User: How can a nanobody grip a largely helical surface where acidic and polar side chains, which favor water, lie among small greasy ones? The target is a DUF952 domain-containing protein from Halobacteria.
Target sequence: MAYIAHILAPADWETFEQTEEYRPASLDEQGFVHCSKLGQIVVVADVAHAHRDEWVLLLLDESRLEAPVRYETNEDGGSSFPHVYGPLTLDAVVDSFDFERDQTGFRLPEGLLNYESVR
Starting nanobody: EVQLLESGGGLVQAGDSLRLSCAASGRTFSIKLVGWFRQAPGKEREFVAAILQSRPKTYYADSVKGRFTISRDNAKNTVYLQMNSLKPEDTAIYYCAAIGLPSDGSPDFFFFKTYWGQGTQVTVSS

The two are predicted to dock like this:
């Protein structure tokens, strides 16, 4: 059992909620949706999402996704990331959080800790 | 193009300290994150520590928290890894790594390029 995460703009989340399907540009361009392990969320946000202060963080249940999930590194090595080879569907979304940057950077939403306590 | 040059490795005894340096050159303005990985013989390369270029935010593997400190000197384009209380299990080749914007200017995080140094050997004897 694994939870994975995806960060998206609030407007994209609104559209996703209405259409029940999410097809970001990466799906057409690369064939998959970029996601993160829970331990990767903050560093990904600090590196790639710092140009805006307000995002939405989606928590996904990997077992509810119909599309294959592959944990891959880029060609140059480094950490592996979950890639979802198909659109996200709303039934895979377990929870959503406002995800905001302050002067110190991003921090995990408090409610996310409920899902890490399995251990 | 970014080039990374590690230095500071060597042979030390358990309990000693050692400071690694990673000097960056080339398109250094494009770098977003600099960090260290290590690889022991027969093992996969593992993350050690990283520091964000836009602000002094740091990340550490659990195995080194409290013993290792990453820092940077922006004037010298150099990142340091201070390694205290070294243990034999810290023995590895330590690689500096940087994530930066690709030369084609794409802003997409997943097109960021990873640059690697050649590595510096750290050996900790018991």

Model: It must cover the greasy parts without leaving buried polar groups unpartnered. All structures and binding effects here are computed, not measured. Numbering runs sequentially along each chain, without an antibody scheme.

User: Is changing the binder's leucine 33 to tyrosine, in CDR1, expected to gain or lose binding?

Model: It is likely to lose binding. Neither version docks reliably, so contacts cannot say why. The starting sequence remains the working design.

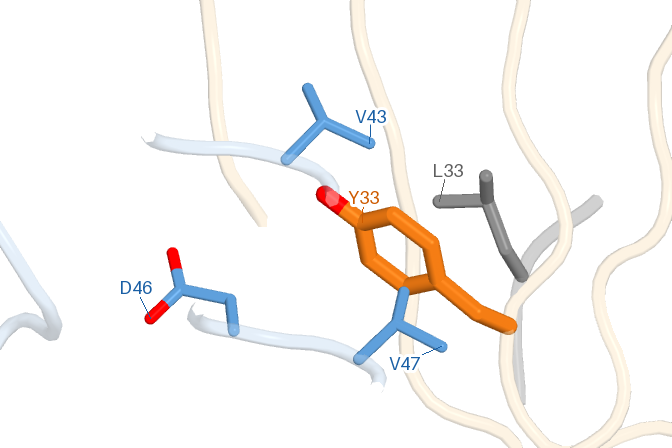
Leucine 33 to tyrosine near target Val43, Asp46 and Val47, with the old side chain gray, the new one orange and target residues blue. In every panel, a dashed line is a polar contact in that particular model; a bond that most other predictions lack is treated as absent in the text.

User: Do arginine 55 to isoleucine in CDR2 and phenylalanine 110 to tyrosine in CDR3 together favor binding?

Model: They strongly favor predicted binding. A definite pose emerges, with Ile55 against the target's Thr104 and Tyr110 against its Ala48. Both small side chains offer methyl groups that may suit such partners, though neither change can be credited alone. This becomes the working design.

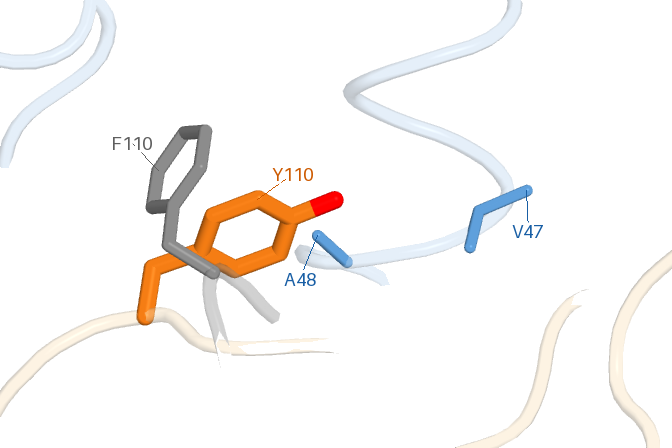
Phenylalanine 110 to tyrosine near target Val47 and Ala48, with the old binder laid onto the new pose.

User: How does phenylalanine 112 to leucine, in CDR3, affect binding?

Model: It leaves predicted binding about as is. The ring grazes the target's Asn74 and Asp76, while leucine grazes Val47 and Ala48, perhaps too lightly to matter. Phe112 stays.

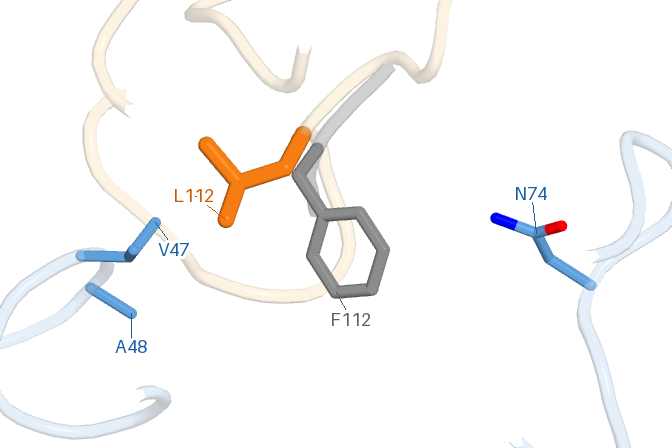
Phenylalanine 112 to leucine near target Val47, Ala48 and Asn74.

User: After threonine 114 to asparagine, also in CDR3, how does the binder compare?

Model: It is predicted to bind comparably. Threonine's backbone hydrogen bond to the target's Asp76 gives way to faint contacts with Asn74, Asp76 and Gly77, suggesting that bond is dispensable. Thr114 stays.

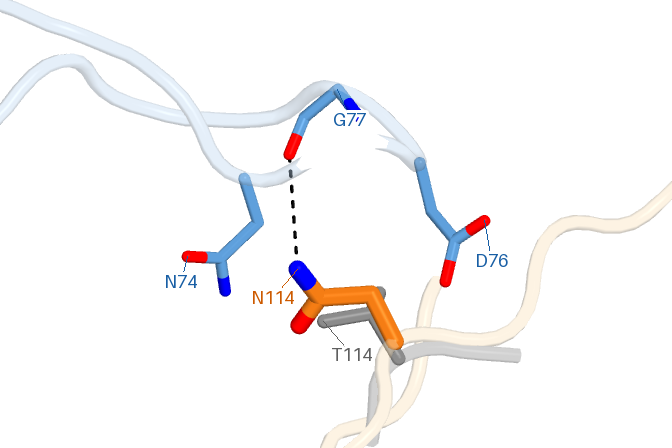
Threonine 114 to asparagine near target Asn74, Asp76 and Gly77.

User: Which binds more tightly, the working design or a CDR3 variant combining phenylalanine 109 to asparagine with phenylalanine 112 to leucine?

Model: Neither; the predictions look equivalent. Phe109 rests against the target's Glu29 and Gln30, whereas asparagine only brushes Ala48. Position 112 trades light contact with Asn74 and Asp76 for Val47. Neither ring seems essential, but the variant is not adopted.

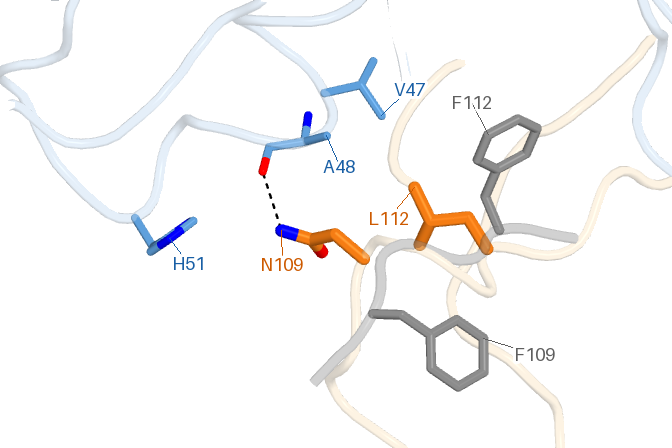
Phenylalanine 109 to asparagine and phenylalanine 112 to leucine near target Val47, Ala48 and His51, with the old binder laid onto the new pose.

User: Should leucine 52 to glycine, in CDR2, keep, gain or lose binding?

Model: It is likely to lose binding. Leucine lies against the target's Asp46, and glycine, lacking a side chain, makes no lasting contact. Binder Phe109 newly meets the target's His51, and Lys113 its Asp76, apparently without compensating. Leu52 stays.

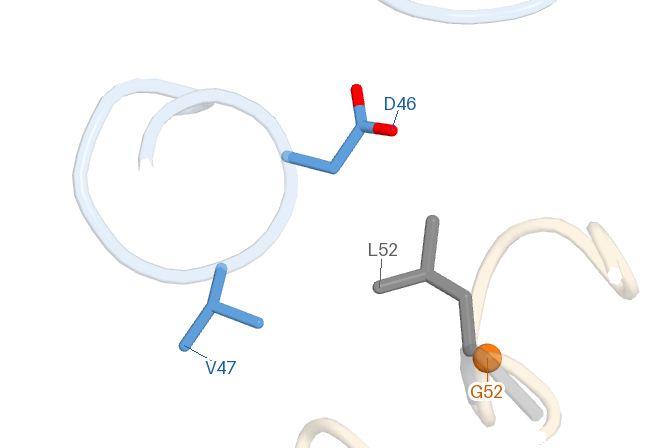
Leucine 52 to glycine near target Asp46 and Val47.

User: Does lysine 57 to leucine, in CDR2, favor or disfavor binding?

Model: It strongly disfavors predicted binding. Lysine nestles against the target's Asp46, forms a salt bridge with it, and hydrogen bonds to the backbone of Thr104 and Phe106. Leucine can supply none of those polar bonds, probably explaining why the pose becomes uncertain. Lys57 stays.

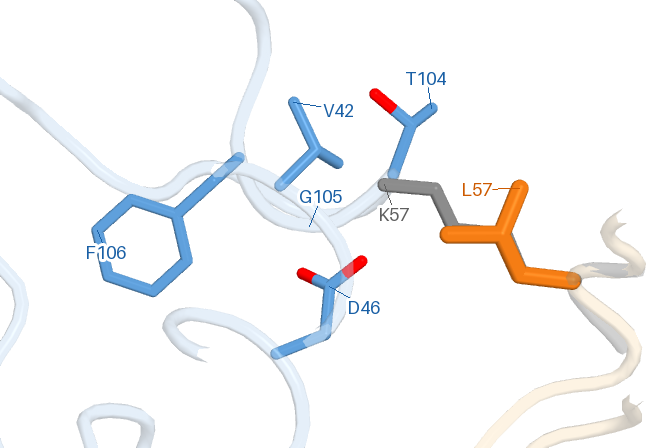
Lysine 57 to leucine, laid onto the earlier pose, near target Val42, Asp46, Thr104, Gly105 and Phe106.

User: What do leucine 52 to isoleucine and, in CDR3, aspartate 108 to asparagine do together?

Model: They sharply erode predicted binding. Beforehand, Leu52 meets the target's Asp46 and Asp108 skims its Ala25; afterward, no dependable pose remains. Isoleucine's earlier branching may fit poorly, or the lost charge may matter, but the effects cannot be separated. Both changes are dropped.

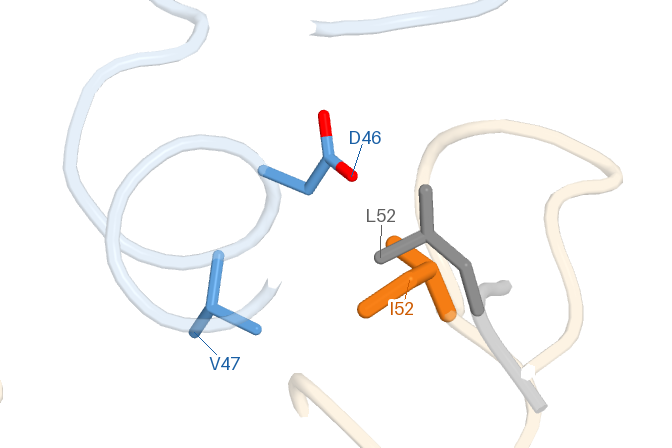
Leucine 52 to isoleucine near target Asp46 and Val47.

User: How does the binder compare after phenylalanine 109 to tyrosine?

Model: It is expected to bind comparably. The CDR3 ring leaves the target's Glu29 and Gln30 and just reaches His34. As with asparagine, losing that packing seems to cost little. Phe109 stays.

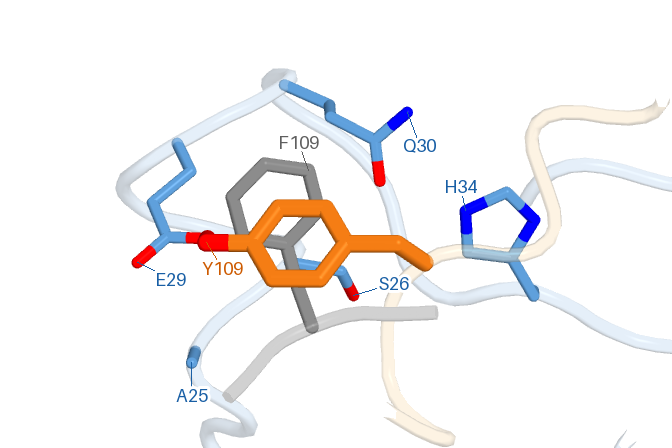
Phenylalanine 109 to tyrosine near target Ala25, Ser26, Glu29, Gln30 and His34.

User: Which binds more tightly, the working design or phenylalanine 111 to aspartate, in CDR3?

Model: The aspartate variant, by prediction. Phenylalanine has no consistent target contact, and aspartate only brushes Gln30. Elsewhere, binder Leu101 now meets the target's Ala48, and Lys113 its Asp76. Replacing an idle greasy ring with a water-loving group may help the loop settle. This becomes the working design.

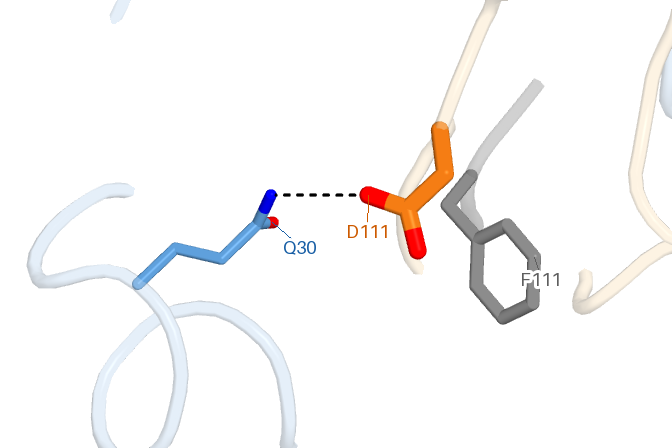
Phenylalanine 111 to aspartate near target Gln30.

User: Is lysine 57 to histidine expected to keep, gain or lose binding?

Model: It is likely to lose a great deal. No trustworthy pose remains. Histidine is shorter and mostly uncharged, so it probably cannot replace lysine's links to the target's Asp46 and the backbone of Thr104 and Phe106. Lys57 stays.

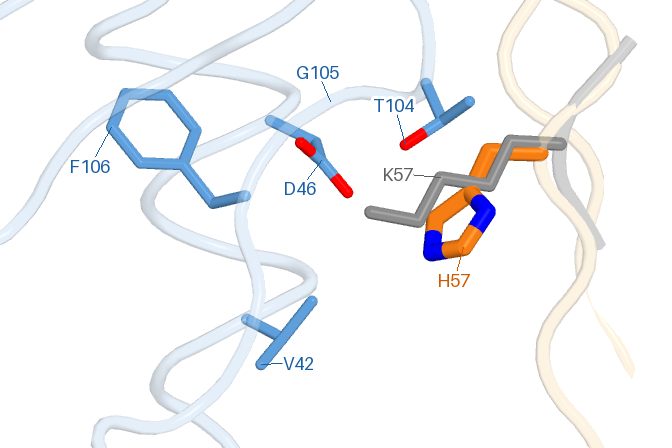
Lysine 57 to histidine, laid onto the earlier pose, near target Val42, Asp46, Thr104, Gly105 and Phe106.

User: Does isoleucine 99 to threonine, in CDR3, favor or disfavor binding?

Model: It is predicted to do neither. Neither residue holds contact with the target, so the added polarity plausibly goes unnoticed. Ile99 stays.

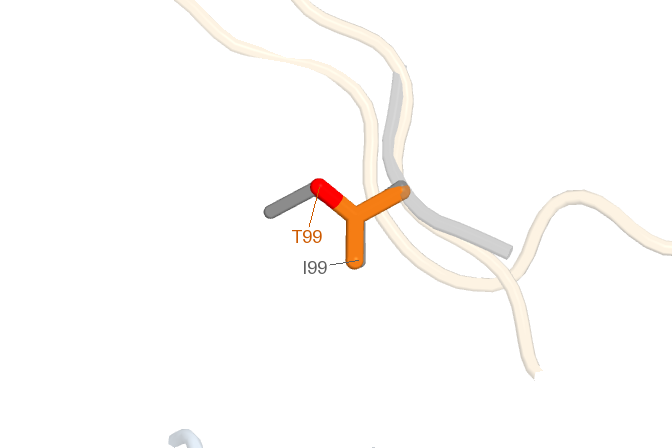
Isoleucine 99 to threonine, with no target residue close enough to draw.

User: How does lysine 57 to arginine affect binding?

Model: It severely erodes predicted binding. Arginine keeps the salt bridge to the target's Asp46 and the Phe106 backbone bond, and adds contact with Gly105. However, it loses the Thr104 bond and approaches the target's like-charged Arg107, while binder Tyr110 loses contact with target Val44. Positive charge alone seems insufficient; lysine's compact tip probably matters too. Lys57 stays.

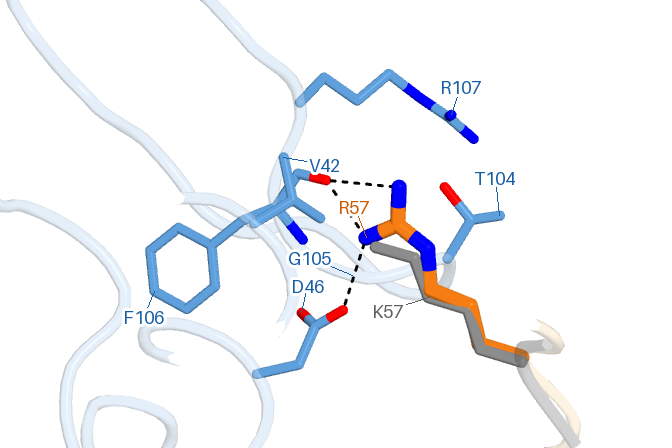
Lysine 57 to arginine near target Val42, Asp46, Thr104, Gly105, Phe106 and Arg107.

User: After leucine 52 to methionine, how does the binder compare?

Model: It is predicted to bind worse. Methionine still meets the target's Asp46, but binder Ile55 loses its contact with target Thr104, and Lys57 its hydrogen bond there. Leucine's particular shape may position these CDR2 neighbors, so it stays.

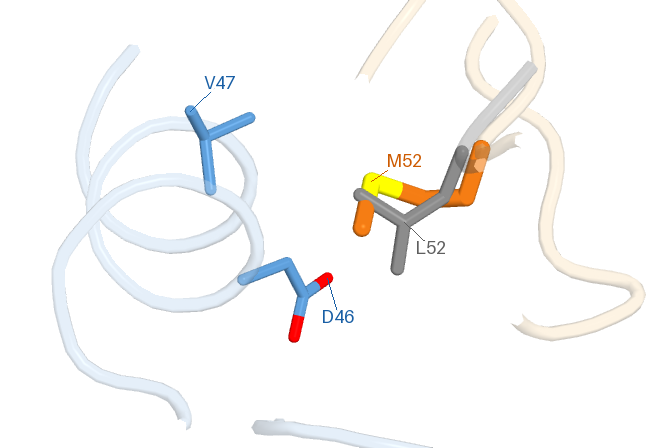
Leucine 52 to methionine near target Asp46 and Val47.

User: Which binds more tightly, the working design or glycine 100 to threonine, in CDR3?

Model: The threonine variant, by prediction. Neither residue steadily touches the target. Binder Pro107 gains contact with the target's Ala48, while Leu101 leaves Ala48 and Lys32 leaves Val47. Threonine may restrict the loop's flexibility, though these exchanges do not clearly explain the gain. The change is kept.

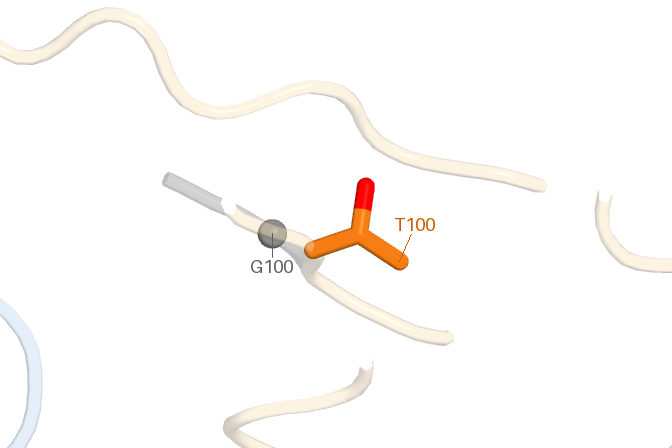
Glycine 100 to threonine, with no target residue close enough to draw.

User: Which design is best overall?

Model: The one combining arginine 55 to isoleucine, phenylalanine 110 to tyrosine, phenylalanine 111 to aspartate and glycine 100 to threonine. Its interface is confidently modelled, and its predicted binding far exceeds the start's.
Final sequence: EVQLLESGGGLVQAGDSLRLSCAASGRTFSIKLVGWFRQAPGKEREFVAAILQSIPKTYYADSVKGRFTISRDNAKNTVYLQMNSLKPEDTAIYYCAAITLPSDGSPDFYDFKTYWGQGTQVTVSS

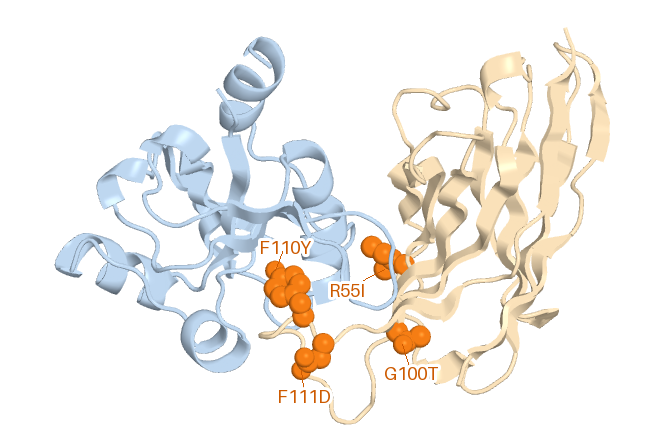
The whole final complex, with the target pale blue, the binder pale orange and side chains differing from the start as orange spheres.

User: What does this target want from a binder?

Model: Above all, the predictions favor lysine at binder position 57, linking the target's Asp46 to its Thr104 and Phe106 backbone. Binder Leu52 and Tyr59 also surround Asp46, the tyrosine hydrogen bonding to it, while Ile55 covers target Thr104.

The target's greasy patch appears to suit nonpolar and aromatic partners. Binder Leu33 covers Val43 and Val47, Pro107 meets Ala48 and His51, and Tyr110 lies against His34, Val44, Ala48 and His49, hydrogen bonding to the last. On the target's neighboring loop, Asp76 takes a salt bridge from binder Lys113 and hydrogen bonds from Thr114 and Trp116.

Within CDR3, the predictions favor aspartate at 111 and threonine at 100, probably for indirect reasons, and tolerate the changes tried at 99, 109, 112 and 114. They argue against tyrosine at 33, glycine or methionine at 52, and replacing Lys57, even with arginine.